# Substitutions in a nanobody against a PCP reductase family protein

The target is a PCP reductase family protein from an Omnitrophica bacterium. Its site is largely helical, with nonpolar side chains and glycines bordered by charged residues.

Target sequence: MTDSPKVNADFPWDSDAAAKFQEMLRRMPVFARPMAERPVARKAEQLAVAGGQSAVSVRYLIDAFFEVTPFGFHGPMMTDMEAVGLDYRSFGHPRDYTRG

Starting nanobody: DVQLVESGGGLVQPGGSLRLSCAYSGSISSYTVMDWYRQAPGKERELVAGIWRYEDEYADSTNYADSVKGRFTISRDSAKNTVYLQMNSLKPEDTAVYYCNAAAWAADGFYRYWGQGTQVTVSS

Backbone model:
Amino acid sequence: MTDSPKVNADFPWDSDAAAKFQEMLRRMPVFARPMAERPVARKAEQLAVAGGQSAVSVRYLIDAFFEVTPFGFHGPMMTDMEAVGLDYRSFGHPRDYTRG
Amino acid sequence: DVQLVESGGGLVQPGGSLRLSCAYSGSISSYTVMDWYRQAPGKERELVAGIWRYEDEYADSTNYADSVKGRFTISRDSAKNTVYLQMNSLKPEDTAVYYCNAAAWAADGFYRYWGQGTQVTVSS
Repeated sequence: MTDSPKVNADFPWDSDAAAKFQEMLRRMPVFARPMAERPVARKAEQLAVAGGQSAVSVRYLIDAFFEVTPFGFHGPMMTDMEAVGLDYRSFGHPRDYTRG
Repeated sequence: DVQLVESGGGLVQPGGSLRLSCAYSGSISSYTVMDWYRQAPGKERELVAGIWRYEDEYADSTNYADSVKGRFTISRDSAKNTVYLQMNSLKPEDTAVYYCNAAAWAADGFYRYWGQGTQVTVSS
């Protein structure tokens, strides 16, 4: 299925992953959006390809956000994920984070 | 430049309570996340609680580590430039040095500031 909304014109996204990505960006301050949009999208596509996938699913979007987001903003990121329905815990990201 | 000073740590019995304070000074942007972290001996520093305010909201948003949810409450008094961590139902595993942290996202970059820490010991 290649009809997902595109963050990158060359690689497809599942429609729900693309929609939730846009919801996440909308919750960010306007000045911060350019610093997140392309790096998160690029990382999500890289992770999907490495996983042998033909499209970005919500799993890879979530993993990309955790990898790219500056550590001090993981709190708001996780709160925003909960608000938009990205169930990061189901993909191995516990709230009891100890990485410092 | 932001400077952070924690206070309120101490020795407490299991089941007891403490209130930590983090006084901050200097320029803090309206989009700044204030966090409490803790580090127990031999362990990595871990996030405990955070507080921030979205651009279009009047109320603060908060989050908590699962291990402290329901027992700890983070709050802020902007008139006093102070963030608090109310710690109730304390357990021996809460023993750690507690650090205040400010993370600021500005147009010219991302900045983090740390306090010196305050010791909390829950003895049983």

Numbering runs sequentially along each chain, without an antibody numbering scheme. All structures and effects on binding are computed predictions, not measurements. Each mutant is compared with its parent, the best design so far.

## 1. Y31L + Y54L

Does Y31L + Y54L leave the nanobody's affinity intact?

Result: No, predicted affinity drops sharply. In the parent, Y31 in CDR1 rests against target P29 and F73, while Y54 in CDR2 hydrogen-bonds to target D80. Leucine cannot form that bond, a plausible cost, but the mutant cannot be placed reliably and either substitution could be responsible. The parent stays.

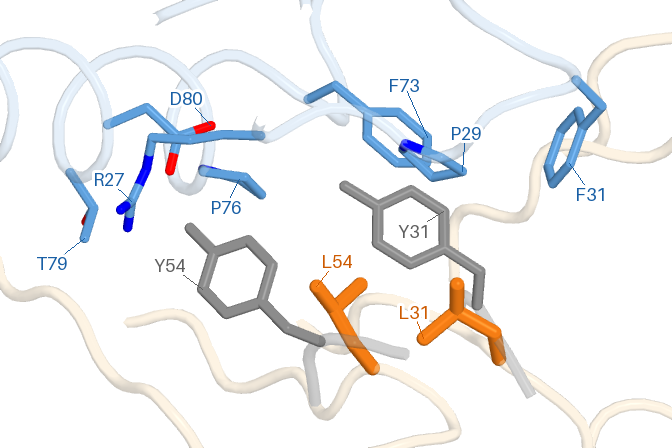
Y31L + Y54L is overlaid on the parent's pose near target P29, F73 and D80, with old side chains gray, new ones orange and target residues blue. Each close-up shows one of several predicted models, with close polar atoms joined by dashes; a bond that most other predictions lack is treated as absent in the text.

## 2. A107K

What would you expect A107K to do to binding strength, if anything?

Result: Probably strengthen it. A107 in CDR3 has no consistent contact with the target, and lysine only grazes target M35. Elsewhere, binder E55 gains a hydrogen bond to the backbone of target V30, so the benefit may be indirect. A107K is carried forward.

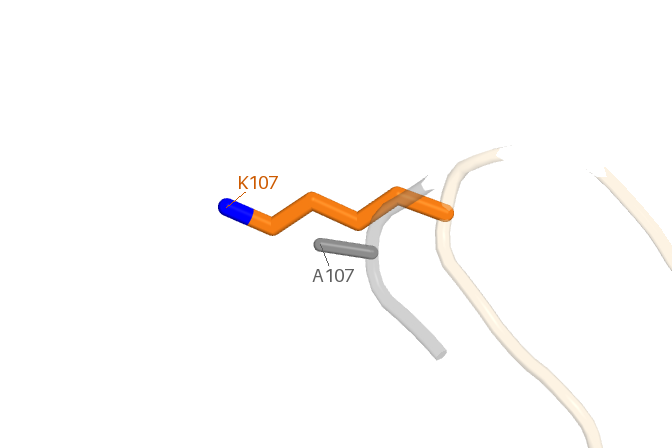
A107K is shown with no target residue close enough to draw.

## 3. W105Y + F110M + Y111K + R112D

Say we put W105Y + F110M + Y111K + R112D into CDR3. Gain, loss, or no real change in binding?

Result: A predicted gain. Binder Y105 trades tryptophan's contacts with target M28 and A36 for P29 and F31, keeping A32, M35 and F73. Binder M110 reaches target M35, P70 and F73, where phenylalanine meets only P70. Binder K111 brushes the target, which Y111 does not steadily touch.

Whereas binder R112 leans on target F71, D112 meets target P70 and hydrogen-bonds to the backbone of F71 and G72. Binder Y37 also gains a bond to that F71 backbone. A flexible methionine and a carboxylate suited to backbone amides may both help, though neither is tested alone. All four substitutions are kept.

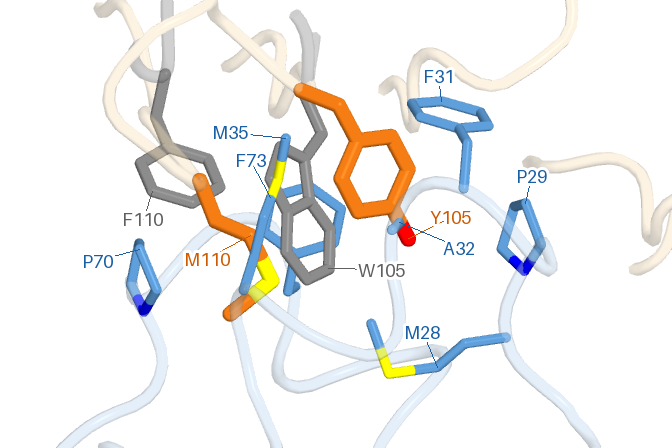
W105Y + F110M is shown with target P29, F31, M35, P70 and F73.

## 4. A106L + K107A + M110F + D112G

Would you expect A106L + K107A + M110F + D112G to destabilise the complex?

Result: Yes, it is predicted to be strongly destabilised. In CDR3, G112 loses aspartate's bonds to the target backbone, and F110 lacks methionine's contact with target M35, which binder L106 and A107 merely skim. Undoing several earlier changes at once probably explains the loss. The parent stays.

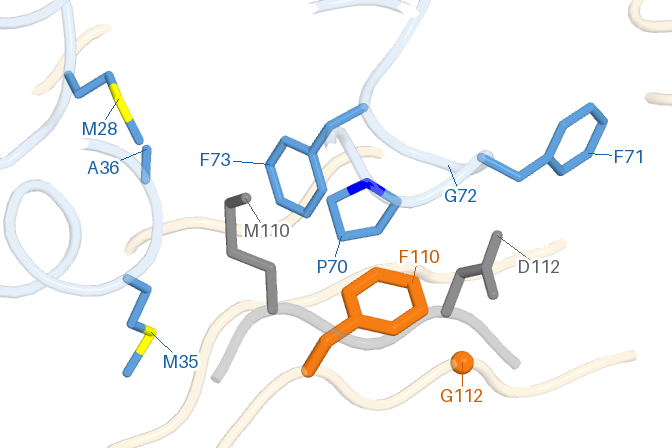
M110F + D112G is shown with target M35, P70, F71, G72 and F73.

## 5. Y54M + N101G + A103Y + D112R

Does the Y54M + N101G + A103Y + D112R mutant bind more tightly or more loosely than its parent?

Result: Far more loosely, by prediction, and its placement is uncertain. The substitutions remove the side chains that bond to target D80 and to the F71 and G72 backbone. Tyrosine may also crowd target G72 and F73, where binder A103 sits, while binder N101 has little contact to lose. None is kept.

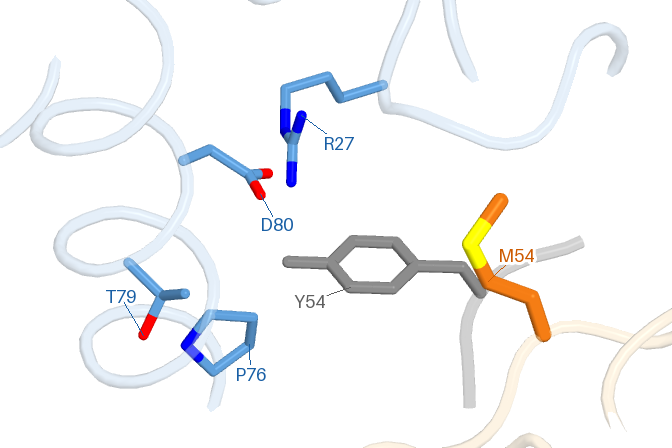
Y54M is overlaid on the parent's pose near target P76, T79 and D80.

## 6. A106G

Does A106G leave affinity intact?

Result: No, predicted affinity drops. Both residues at this CDR3 position only graze target M35, so the contacts do not explain the loss. Glycine may make the loop floppier beside binder Y105. Alanine stays.

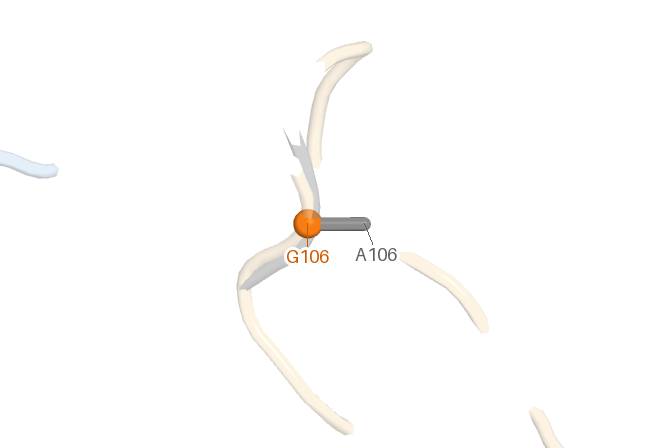
A106G is shown with no target residue near enough to include.

## 7. M110D + K111P

What should M110D + K111P do to the strength of binding?

Result: Probably weaken it greatly. No dependable bound arrangement emerges. The parent's M110 lies among target M35, P70 and F73, nonpolar company for a charged aspartate. Binder K111 has only marginal contact, but proline could distort CDR3. Both substitutions are dropped.

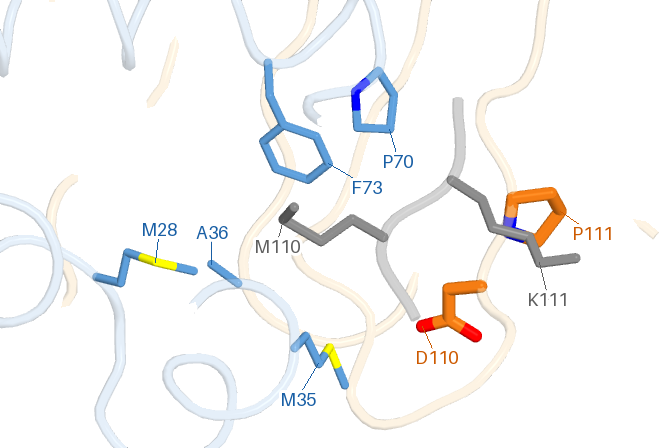
M110D + K111P is overlaid on the parent's pose near target M35, P70 and F73.

## 8. Y54Q + A104Y + A106L + K111Q

Say the parent acquires Y54Q + A104Y + A106L + K111Q. Gain, loss, or no real change?

Result: A large predicted loss, with no reliable placement. Glutamine may fail to reproduce the bond from binder Y54 to target D80. The three CDR3 positions hardly meet the target in the parent, although added bulk at 104 and 106 could disturb the loop. The parent stays.

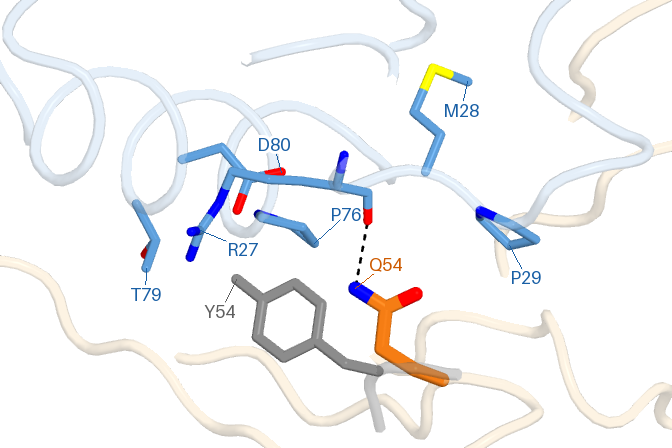
Y54Q is shown with target R27, P76, T79 and D80.

## 9. V33L

Would you expect V33L to destabilise the complex?

Result: Yes, severely, according to the prediction. Leucine in CDR1 touches the same target residues as valine, F73 and P76, but binder W52 loses contact with target G75. This suggests a snug space where one extra carbon upsets neighbouring packing. Valine stays.

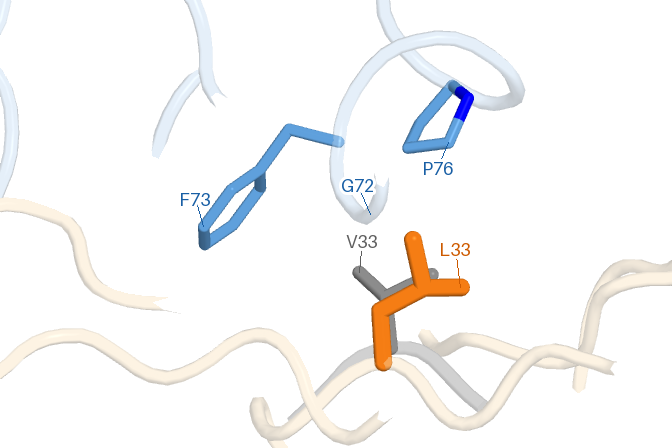
V33L is shown with target G72, F73 and P76.

## 10. Y31F + Y54F

Does the Y31F + Y54F mutant bind more tightly or more loosely than its parent?

Result: It is predicted to bind far more loosely, in no well-defined position. Both rings remain and only their hydroxyls go. The parent's Y31 rests on target P29 and F31, whereas its Y54 hydrogen-bonds to target D80, making the Y54 hydroxyl the likelier cause. Both tyrosines stay.

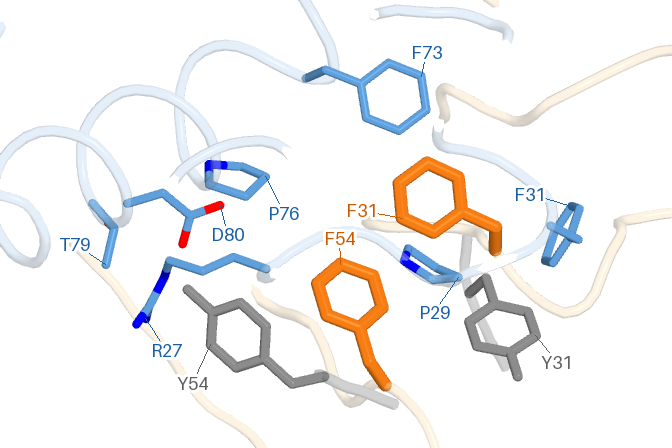
Y31F + Y54F is overlaid on the parent's pose near target P29, F31 and D80.

## 11. A104V + K111V

Does A104V + K111V leave affinity intact?

Result: No, predicted affinity actually increases. Before and after, binder residue 104 skims target F73, and binder residue 111 skims target P70 and F73, so the contacts offer no explanation. Valine favours an extended backbone and might steady CDR3. Both substitutions are carried forward.

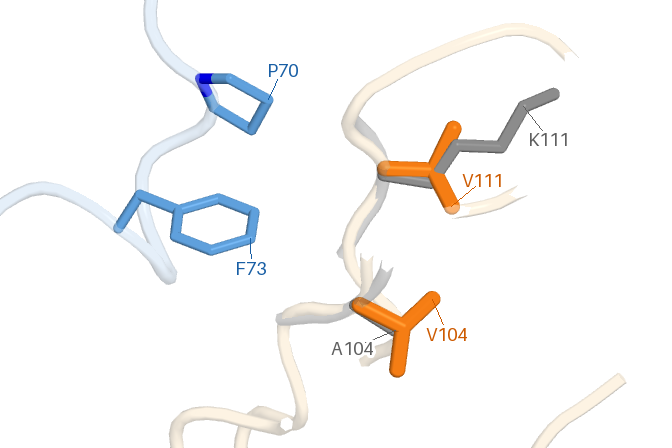
A104V + K111V is shown with target P70 and F73.

## 12. Y31D

What would you expect Y31D to do to binding strength, if anything?

Result: Probably nothing. Aspartate in CDR1 keeps tyrosine's contact with target F31 but loses P29. Tolerance of so different a side chain points towards binder position 54 as the problem in mutants 1 and 10. The parent stays.

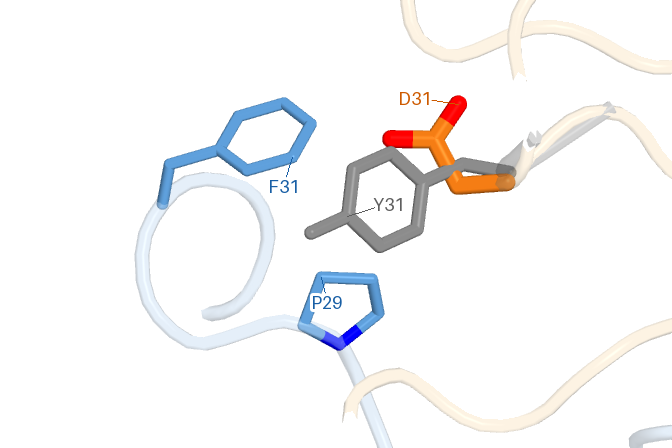
Y31D is shown with target P29 and F31.

## 13. A103P

Say we introduce A103P. Gain, loss, or no real change in binding?

Result: A large predicted loss, and the mutant cannot be positioned with confidence. A103 in CDR3 fits against target G72 and F73. Proline adds bulk and removes a backbone hydrogen-bond donor, either of which could spoil that fit. Alanine stays.

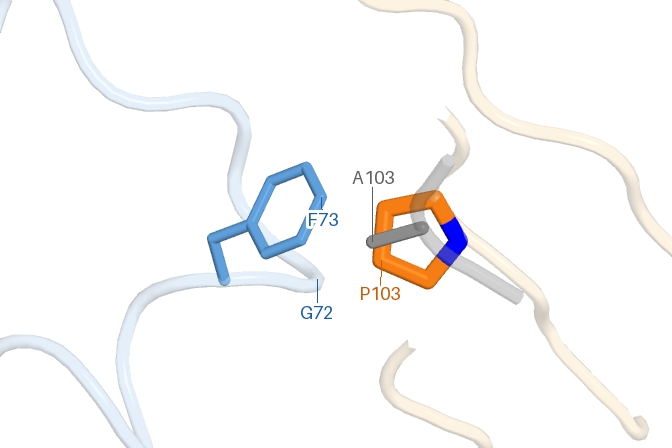
A103P is shown with target G72 and F73.

## 14. Y58S + M110L

Would you expect Y58S + M110L to destabilise the complex?

Result: Yes, strong destabilisation is predicted. Binder L110 keeps methionine's partners and adds target M28, while position 58 in CDR2 makes no lasting contact either way. Binder D112 loses contact with target P70, but this explains little. Leucine's branching or an altered CDR2 shape could be responsible. Neither substitution is kept.

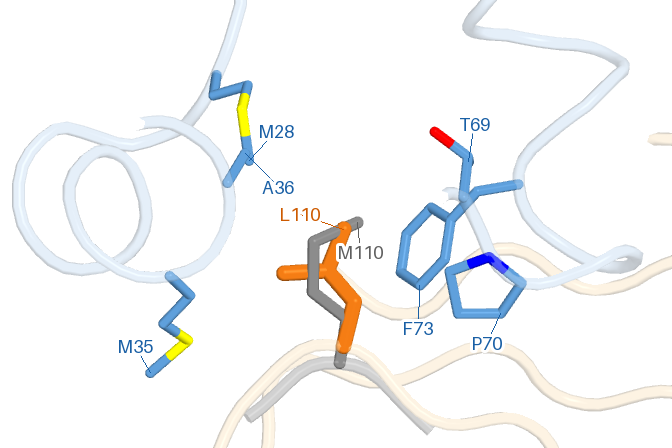
M110L is shown with target M28, M35, P70 and F73.

## 15. Y54L + G109R

Does the Y54L + G109R mutant bind more tightly or more loosely than its parent?

Result: Far more loosely, as modelled. Binder L54 loses tyrosine's hold on target D80, and neighbouring E55 lets go of target P29 and V30. In CDR3, R109 only brushes target M35, as glycine does. The loss of CDR2 contacts seems the likelier cause, though arginine could also strain its loop. The parent stays.

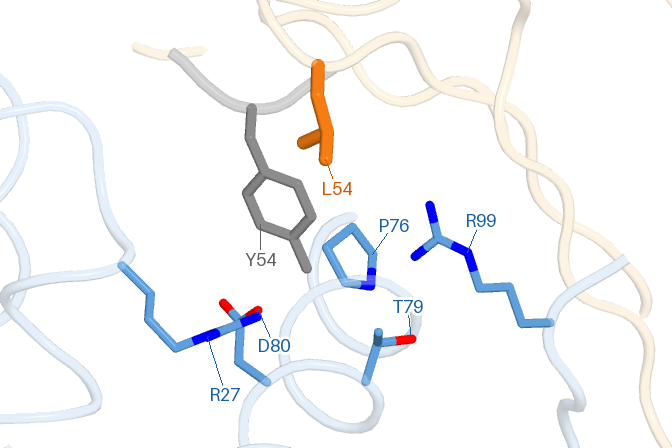
Y54L is shown with target R27, P76, T79 and D80.

## 16. D35H + A106T

Does D35H + A106T leave affinity intact?

Result: No, predicted affinity falls steeply. H35 in CDR1 keeps aspartate's contact with target G72 and adds a hydrogen bond to its backbone, while T106 in CDR3 grazes target F31 and M35. However, the nanobody shifts: its Y37 loses the bond to target F71, and its N63 loses those to target G75 and T79. The new bond apparently cannot compensate. Neither substitution is kept.

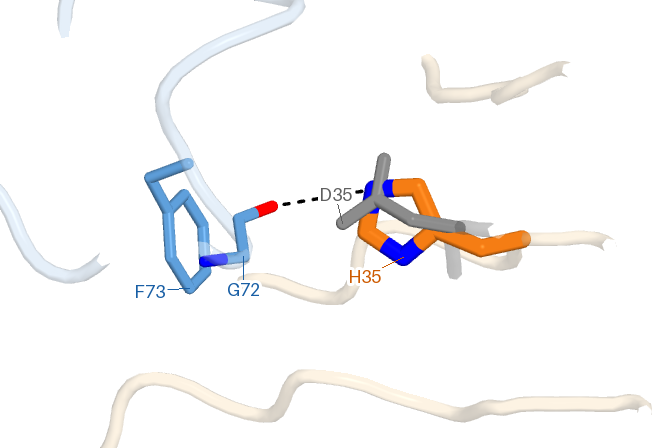
D35H is shown with target G72 and F73.

## What this target wants from a binder

The best design is mutant 11, carrying A104V + W105Y + A107K + F110M + Y111V + R112D relative to the start. It is predicted to bind far better than the starting nanobody, with moderate confidence in the modelled interface.

Final sequence: DVQLVESGGGLVQPGGSLRLSCAYSGSISSYTVMDWYRQAPGKERELVAGIWRYEDEYADSTNYADSVKGRFTISRDSAKNTVYLQMNSLKPEDTAVYYCNAAVYAKDGMVDYWGQGTQVTVSS

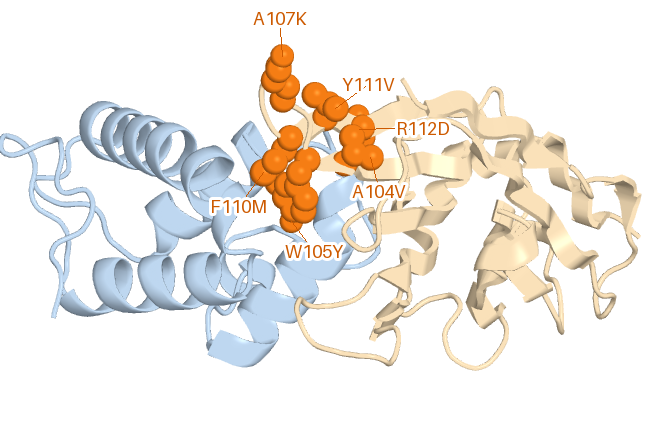
The whole final complex shows the target in pale blue and the binder in pale orange, with side chains that differ from the start as orange spheres.

The predictions favour a close fit around target P70 to P76. Small binder residues V33 and A103 lie against target F73, binder D35 and W52 meet target G72 and G75 respectively, and binder Y37 and D112 hydrogen-bond to the backbone. Aromatic Y105 and flexible M110 in CDR3 cover the nonpolar surface around target M35 and F73, although they and D112 arrive as a group.

At the polar border, they favour tyrosine at binder position 54, bonded to target D80. Every mutant replacing it fares far worse, though none changes it alone. Framework residues add a hydrogen bond from N63 to target T79 and a salt bridge from D66 to target R89. Binder K107 and the V104 and V111 pair are favoured despite little contact, while binder position 31 tolerates aspartate.

The predictions argue against extra bulk at binder positions 33 and 103, and against glycine at 106. Less certainly, since the evidence comes from combined substitutions, they also argue against replacing binder D35, M110 or D112, even when the replacement makes a new contact.